# Mutating a nanobody against a cupin domain-containing protein

The target was a cupin domain-containing protein from Cytophagales.

Target sequence: MEINAQNKIVRNELQNINVEKREVSLIRIVEIEFQAGQNAPLHNHPCPIVGQIVSGTCLVQIDGENPQFLKSGDTFYEPANTQIIHFDNYSQTEPMKFIAYYLTNGEKDLTEILETKEK

Starting nanobody, numbered sequentially along the chain: QVKLEESGGGLVQAGGSLRLSCAASGRTFSTYIMGWFRQTPGKERELVAAIASDGDSTHYADSVKGRFTISRDNAKSTVYLQMNSLKPEDTAVYYCAAKASYDPGDYWGPGTQVTVSS

Predicted complex (target, then binder):
């Protein structure tokens, strides 16, 4: 009887994201911290962004999609040129920290703040 | 604009259960992201549980996982917090909160007291 103790690399797929073909010539990696209760304004990006929550609780909603609550270790994706409705620290007591990877190709400004319209 | 009102609080012995309700009035309830927060004197409001507008995405604070359940009934414009296995440290004022998808403002109820005696 063969005793087989193997050190296996464990791979857990966190997201599988289809992105339109595009050129990427510069990746910016940014660690960002939101204070307790801090919300991102309505915004978009000219490039896709992927990232991961390091700590805390994030509410994410992409235009046209359902909102989702993310916790430490969860990944996220912000499509290029798509309105980001919520990217919020949902906690009133704890900071939220995440790492964002901007997949760029010469874009001058990486975030465009959008105005909410009054009715 | 939405108005929120909590109910179902009260005094309960440790190990007991309570169900909080939050009734919403005003515009479309089904599009709001709903949350329960709690506050003790001298502290900020602590997130307890939250539920997305479609009901599929939920979040629980570590301190309440397995004991509390958030749910919503969009037909009744109501969100619930079922609190089981209550502990004295769950004593707080519980607030219902609503966040709209395309409105930057948050809406809060006046709160309901929950007191868990040992």
């Amino acid at each position: 009887m063969e005793i087989n103790a193997q050190n296996k690399i464990v791979r857990n797929e966190l997201q599988n994201i289809n992105v339109e073909k595009r050129e990427v010539s510069l990746i910016r990696i940014v660690e960002i911290e939101f204070q307790a209760g801090q919300n991102a304004p309505l915004h978009n990006h000219p490039c896709p962004i992927v990232g991961q929550i390091v700590s805390g609780t994030c509410l994410v909603q992409i235009d046209g999609e359902n909102p989702q609550f993310l916790k430490s270790g969860d990944t996220f994706y912000e499509p290029a040129n798509t309105q980001i409705i919520h990217f919020d620290n949902y906690s009133q007591t704890e900071p939220m920290k995440f790492i964002a990877y901007y997949l760029t190709n010469g874009e001058k400004d990486l975030t465009e703040i959008l105005e909410t319209k009054e009715k | 604009q939405v108005k929120l009102e909590e109910s179902g609080g009260g005094l309960v012995q440790a190990g007991g259960s309570l169900r909080l309700s939050c009734a919403a009035s005003g515009r479309t309830f089904s599009t709001y992201i709903m949350g329960w927060f709690r506050q003790t004197p001298g502290k900020e409001r602590e997130l307890v549980a939250a539920i997305a507008s479609d009901g599929d995405s939920t979040h629980y604070a570590d301190s309440v996982k397995g004991r509390f359940t958030i749910s919503r009934d969009n037909a009744k414009s109501t969100v619930y917090l079922q609190m089981n296995s209550l502990k004295p440290e769950d004593t707080a004022v519980y607030y219902c909160a609503a966040k709209a998808s395309y409105d930057p403002g948050d809406y809060w109820g006046p709160g309901t007291q929950v007191t868990v005696s040992s």

Every structure and every effect on binding described here is a computer prediction, not a measurement.

## I33W and S57N

The binder's I33, in CDR1, lay against target L59, P67 and F69, while its S57, in CDR2, hydrogen-bonded to the backbone of F69. Under the I33W/S57N variant, interaction with the target was predicted to be strongly disfavoured, and the starting design remained the incumbent, the best design so far. No reliable binding arrangement emerged. Both replacements were larger, so either may have crowded the surface around target F69.

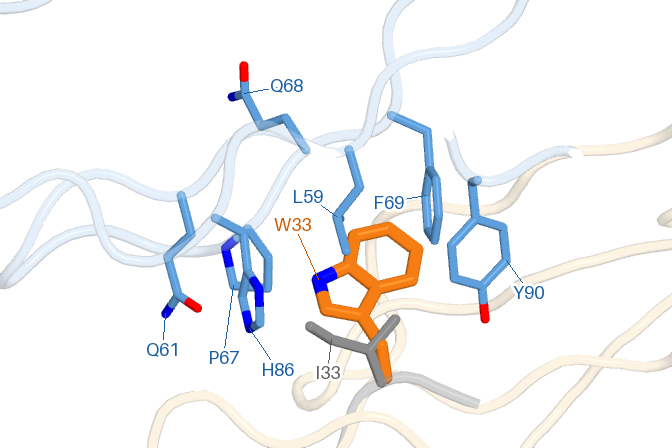
I33W laid onto the starting pose near target L59, P67 and F69, with the old side chain gray, the new one orange and target residues blue. Only one of the repeated predictions is pictured each time, with dashes for its possible hydrogen bonds; the description keeps to bonds found in a majority of the models.

## S57Y and D106N

Binder S57 bonded to the target's F69 backbone, and D106, in CDR3, only grazed target N39. Carrying S57Y and D106N, the binder formed a far weaker predicted interaction than the incumbent. Its position on the target was uncertain. Tyrosine keeps a hydroxyl but holds it much farther out, probably beyond where serine's bond could form.

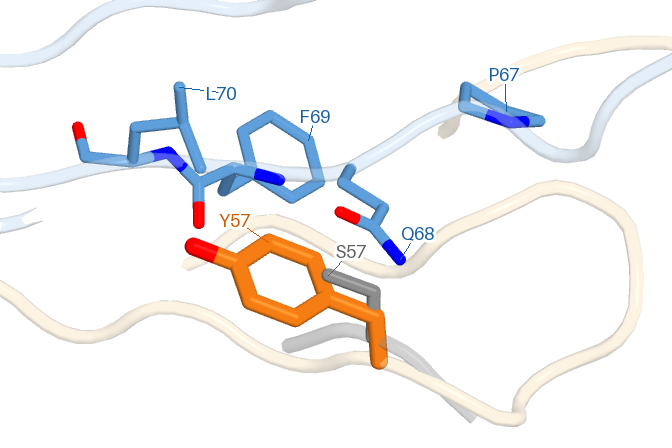
S57Y laid onto the earlier pose beside target P67, Q68, F69 and L70.

## S53W and D54E

In CDR2, S53 brushed target P67, and D54 rested against the loop residue N66 of the target and hydrogen-bonded to it. Modeling suggested that, upon S53W and D54E, the binder lost much of its affinity. It could not be placed with confidence. The bulky indole or the longer acid might have pushed CDR2 off this loop.

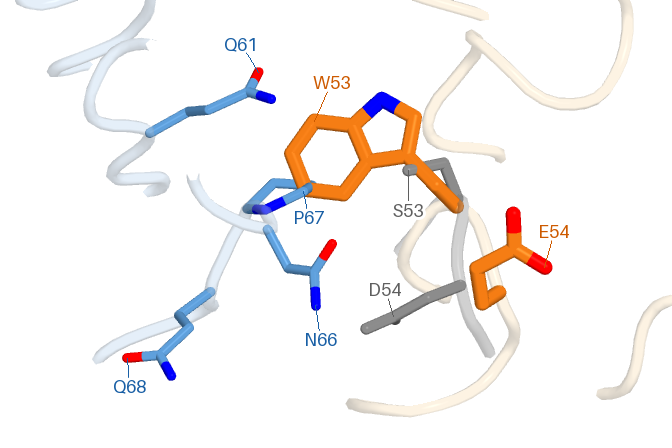
S53W and D54E laid onto the earlier pose near target N66 and P67.

## S101P and Y102G

In CDR3, S101 hydrogen-bonded to target Q61 and, through its backbone, to target H86. Its neighbour Y102 bonded to target D63 and leaned on I85. The binder with S101P and Y102G was expected to bind more avidly than the incumbent, and took its place.

P101 only skimmed target Q61, I85 and H86, but G102 now supplied a backbone bond to H86. Binder P104 gained a backbone bond to target N39 and framework L47 met target S91, while binder K99 lost its salt bridge to target D88. Proline restricts a backbone and glycine permits unusual turns, so together they may have reshaped CDR3 into a fit worth more than the lost side-chain bonds.

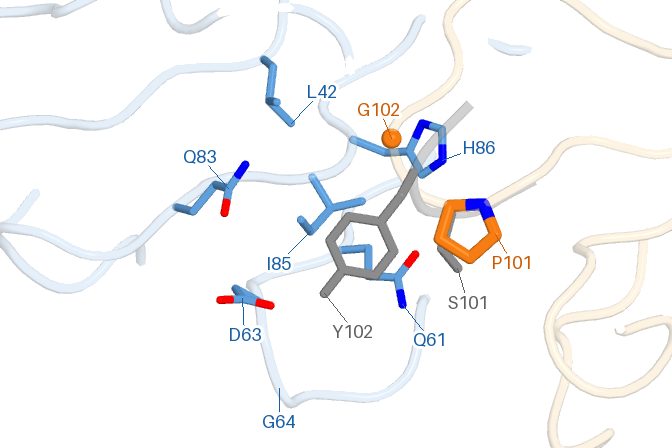
S101P and Y102G with target Q61, D63, I85 and H86.

## P101S and D103E

Binder P101 lightly touched target Q61, I85 and H86, and D103, also in CDR3, grazed target H86 and K119. Predicted engagement of the target by the P101S/D103E variant waned sharply. Serine made the same faint contacts without recovering its original bonds, E103 grazed only H86, and binder L47 left target S91. Such small changes hardly explain the drop, though losing proline may have loosened the loop.

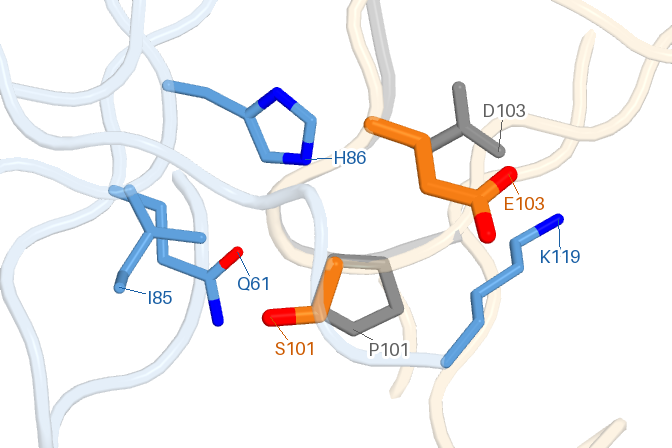
P101S and D103E with target Q61, I85, H86 and K119.

## D54N and D103R

Binder D54 hydrogen-bonded to target N66, while D103 sat at the fringe of target H86 and K119. Bearing D54N and D103R, the binder bound with about the same predicted strength, and the incumbent stayed. N54 still lay against N66, without the bond, and R103 grazed H86. Neither negative charge seemed essential, unless the two effects cancelled.

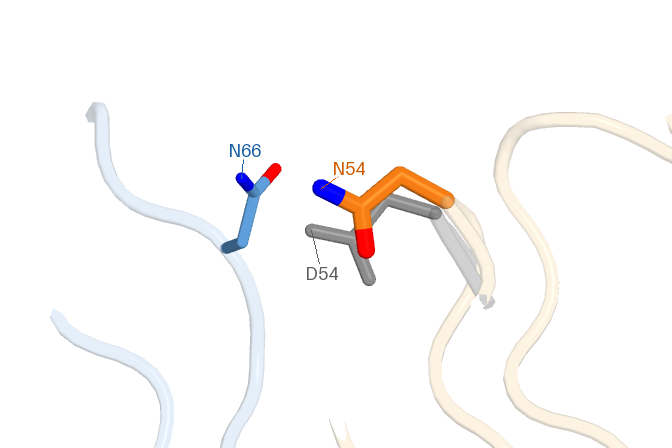
D54N beside target N66.

## S57E and P101K

Binder S57 held the target's F69 backbone, and P101 skimmed target Q61, I85 and H86. Under the S57E/P101K variant, the modelled interaction was heavily disfavoured. No trustworthy complex resulted. Each mutation put a long, charged side chain in place of a compact one, and either could have disturbed the fit.

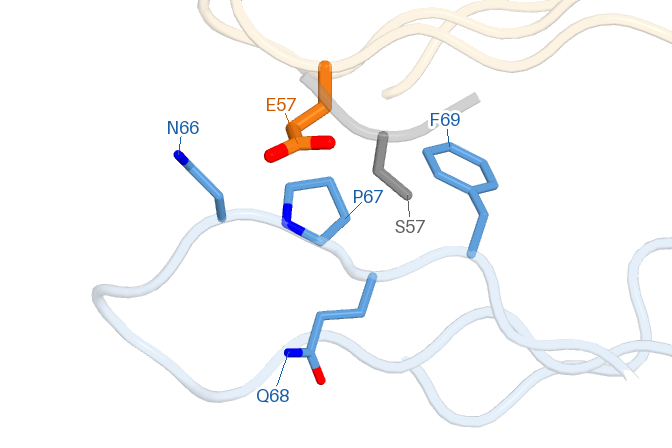
S57E near target N66, P67, Q68 and F69.

## K99R and Y107G

In CDR3, K99 lay across target L59, H86 and Y90, and Y107 just reached target K119. Carrying K99R and Y107G, the binder formed a computed interaction much weaker than the incumbent's. Its placement was unresolved. Arginine preserves the charge, but its broad tip may not fit where lysine did. Removing the tyrosine could also have deprived CDR3 of support.

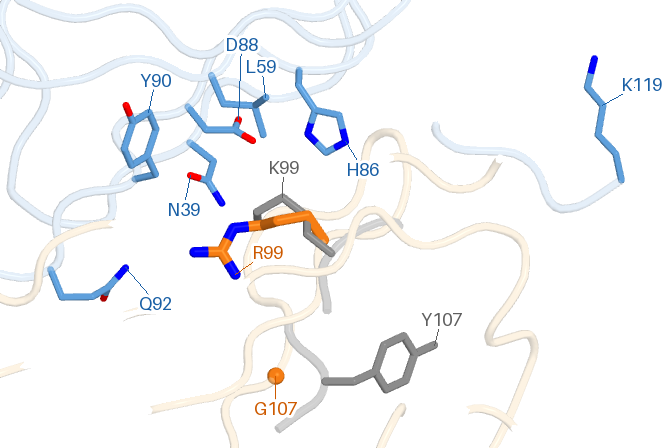
K99R and Y107G with target L59, H86, D88, Y90 and K119.

## S57R and D103S

Binder S57 bonded to the target's F69 backbone, whereas D103 made only glancing contact with target H86 and K119. Modeling suggested that, upon S57R and D103S, the binder lost a great deal of affinity. No dependable pose was found. Long side chains of either charge at 57 had now accompanied large losses, which pointed to shape more than charge.

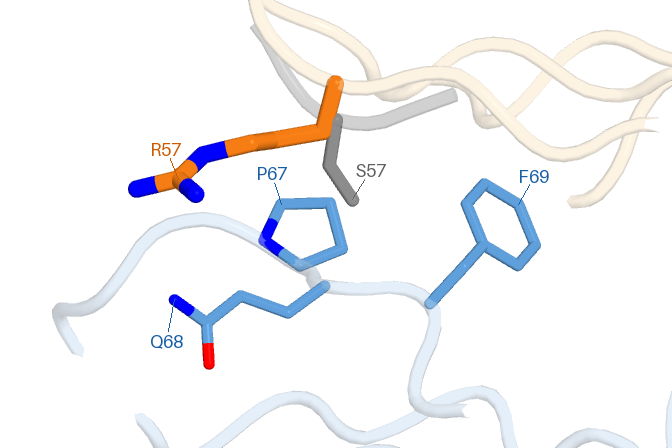
S57R laid onto the earlier pose beside target P67, Q68 and F69.

## I51W and H59Y

In CDR2, I51 brushed target F69, and H59 rested on target T57 and F69. The binder with I51W and H59Y was expected to bind far less avidly than the incumbent. W51 had no lasting target contact, Y59 kept only F69, and binder D54 came away from target N66. The larger rings may have displaced CDR2 while adding no useful surface.

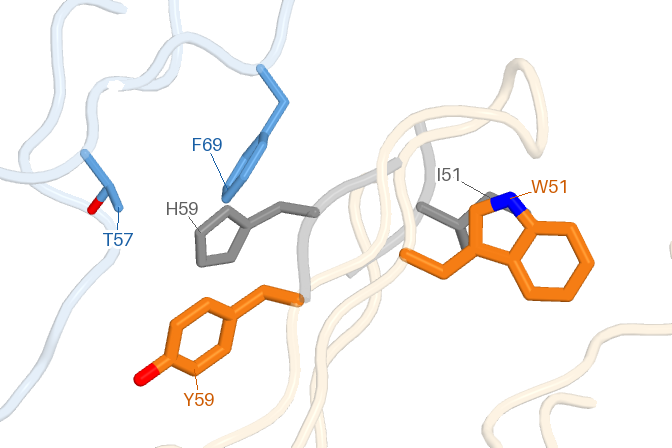
I51W and H59Y with target T57 and F69.

## S57A and P101G

Binder S57 offered its hydroxyl to the target's F69 backbone, and P101 lay loosely by target Q61, I85 and H86. Modelled engagement by the S57A/P101G variant fell steeply. The binder adopted a different pose, with A57 against target F69 and Y90 and G101 making no steady contact. Alanine is small, so bulk alone could not explain every loss involving 57. The missing hydroxyl, a more flexible CDR3, or both may have been responsible.

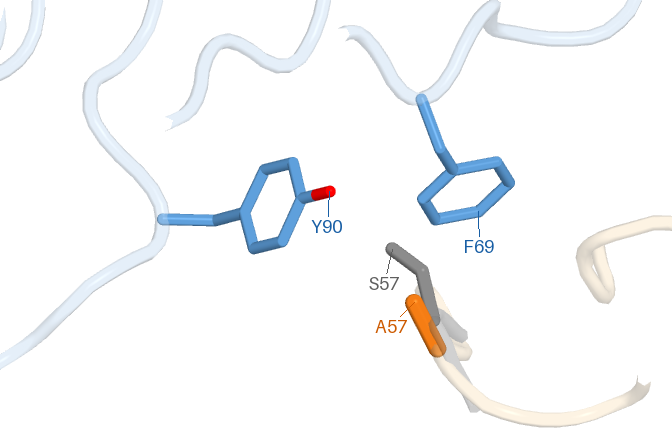
S57A near target F69 and Y90, with the old binder laid onto the new pose.

## I33P and S53N

Binder I33 covered target L59, P67 and F69, and S53 grazed P67. Bearing I33P and S53N, the binder was predicted to bind much less strongly. It settled in no convincing position. Proline lacks isoleucine's reach and constrains the backbone, so it may have spoiled the hydrophobic contact, although S53N could have contributed.

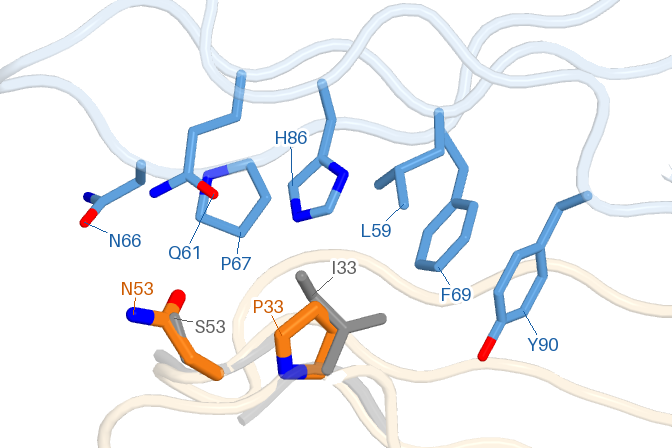
I33P and S53N laid onto the earlier pose near target L59, N66, P67 and F69.

## D54N and D106N

Binder D54 hydrogen-bonded to target N66, while D106 had no steady target contact in the incumbent. Under the D54N/D106N variant, interaction was predicted to be favoured, and it became the new incumbent.

N54 stayed against N66 without the bond, and N106 brushed target Q92. Binder I33 extended to target Y90 and P104 settled against target N39, though L47 left target S91. Removing negative charge may have suited this somewhat acidic target. D54N had changed little when paired with D103R, which hinted at a role for D106N, but neither was tried alone.

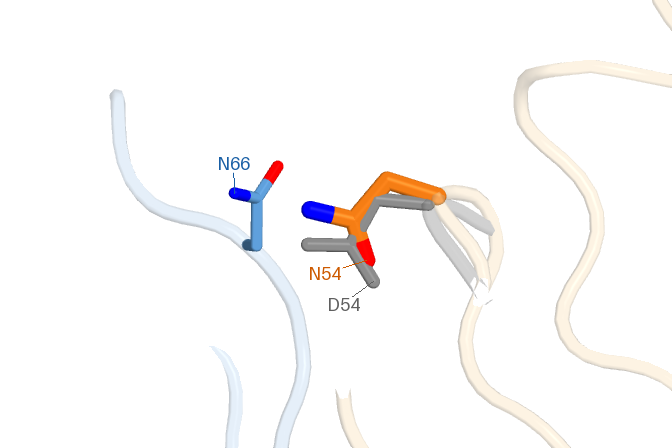
D54N next to target N66.

## K99L and D103H

Binder K99 spanned target L59, H86 and Y90, and D103 grazed H86. Carrying K99L and D103H, the binder formed a predicted interaction far weaker than the incumbent's. The complex was poorly defined. Leucine is shorter, branched and uncharged, and perhaps could not replace lysine's slender chain near target D88.

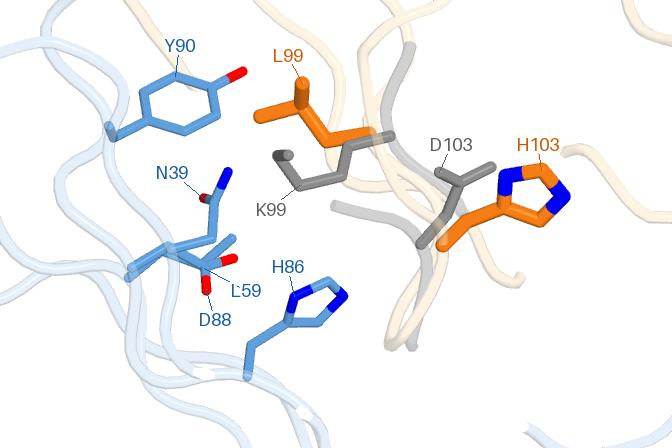
K99L and D103H laid onto the earlier pose near target L59, H86, D88 and Y90.

## P101T and G102K

Binder P101 skimmed target Q61, I85 and H86, and the backbone of G102 bonded to H86. Modeling suggested that, upon P101T and G102K, the binder lost affinity. T101 kept the light contacts, and K102 lay against target I85, but the backbone bond was gone. Side-chain contact apparently did not repay the loss of the proline–glycine geometry.

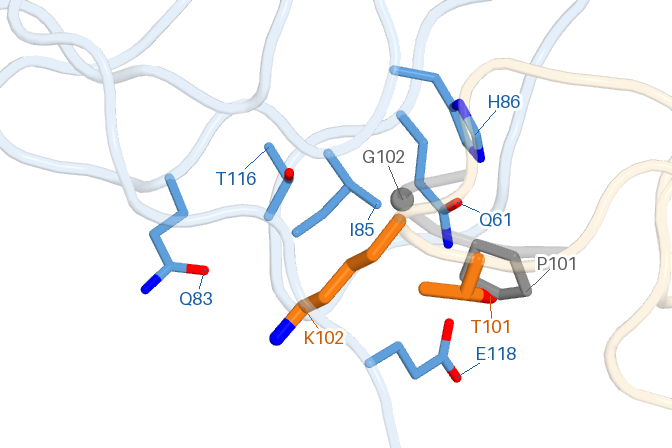
P101T and G102K with target Q61, I85 and H86.

## K99L and P104Y

Binder K99 rested on target L59, H86 and Y90, while P104, in CDR3, nestled against target N39 and bonded to it through the backbone. The binder with K99L and P104Y was expected to bind much less avidly than the incumbent. No credible pose appeared. That had happened with every replacement of K99, implicating the lysine, though losing P104 may also have deformed the loop.

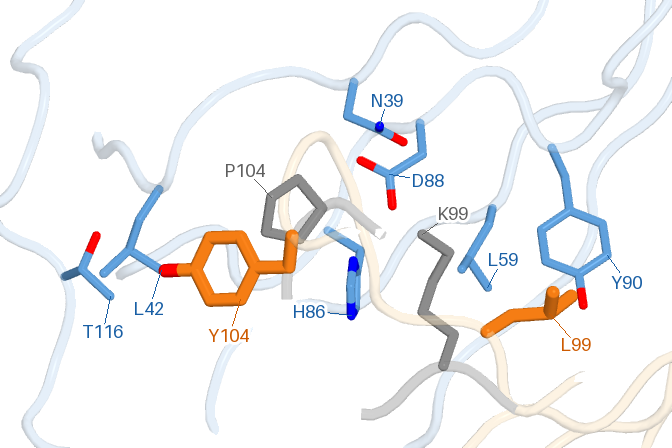
K99L and P104Y laid onto the earlier pose near target N39, L59, H86 and Y90.

## A50I and D103H

A50, in the binder's CDR2, sat against target F69 and Y90, and D103 brushed target H86. Computed engagement by the A50I/D103H variant weakened greatly.

I50 kept only F69, binder I33 lost F69 and Y90, and framework F37 lost Y90. New contacts did form: H103 met target T116 and bonded to E118, N54 bonded to target N66, and binder H59 lay against and bonded to Y90. Isoleucine may have wedged the aromatic contacts apart, a cost that the added hydrogen bonds did not cover.

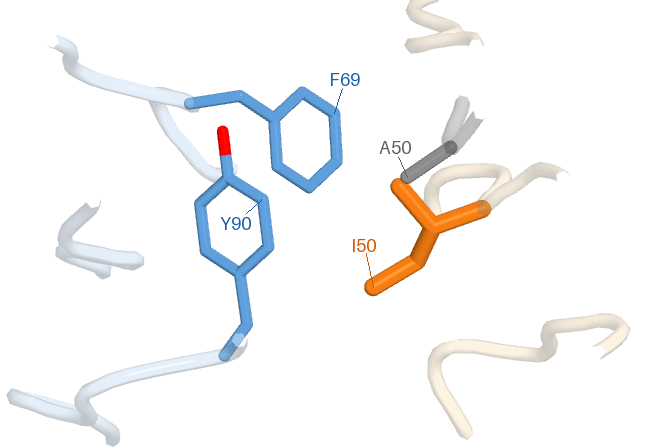
A50I between target F69 and Y90.

## I33S and G102Y

Binder I33 contacted target L59, P67, F69 and Y90, and G102 made its backbone bond to target H86. Bearing I33S and G102Y, the binder bound far less strongly in the prediction. The pose changed, with S33 hydrogen-bonding to target N66 and the P67 backbone, and Y102 lying against target Q15. Losing the hydrophobic anchor, the glycine turn or both probably released the earlier arrangement.

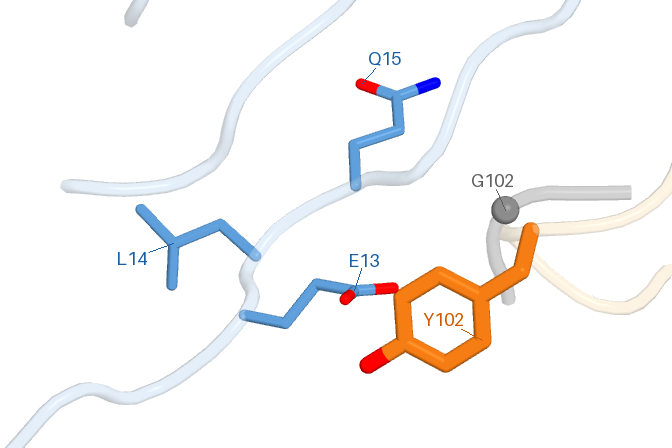
G102Y near target E13, L14 and Q15, with the old binder laid onto the new pose.

## The resulting design

The best design carried D54N, S101P, Y102G and D106N. It was predicted to bind far better than the start, with a confidently modelled interface.

Final sequence: QVKLEESGGGLVQAGGSLRLSCAASGRTFSTYIMGWFRQTPGKERELVAAIASNGDSTHYADSVKGRFTISRDNAKSTVYLQMNSLKPEDTAVYYCAAKAPGDPGNYWGPGTQVTVSS

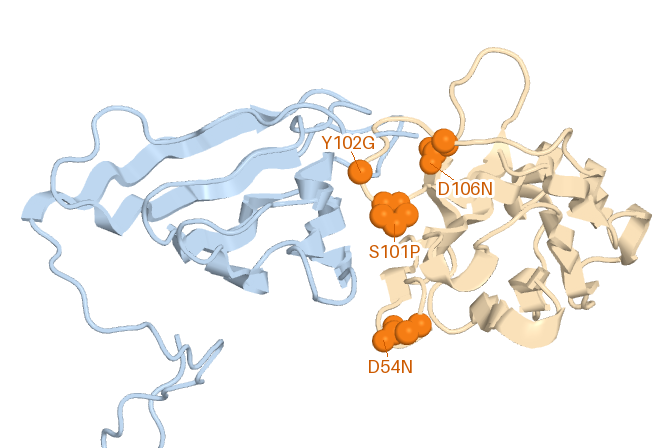
The whole final complex, with the target pale blue, the binder pale orange and the side chains that differ from the start as orange spheres.

## What this target wants from a binder

Because mutations came in pairs, preferences at single positions remain inferences. The predictions favoured a close hydrophobic fit over target L59, P67, F69 and Y90. The binder supplied it with a branched aliphatic I33, small A50 and A52, and H59, supported by framework F37 and L47. A short hydroxyl side chain at binder position 57 suited the target's F69 backbone, and an unbranched lysine at 99 suited the surface formed by target L59, H86 and Y90.

In CDR3, the predictions favoured backbone fit over side-chain bulk. Binder A100 and G102 bonded to target H86, P101 probably shaped the turn, and P104 held target N39. Neutral amides at binder positions 54 and 106 were preferred, as a pair, to the original acids.

The changes to avoid were added bulk at binder positions 50, 51, 53 and 59, replacement of I33, S57 or K99, and disruption of the proline–glycine pair. Extra hydrogen bonds did not make up for lost contact with target F69 and Y90.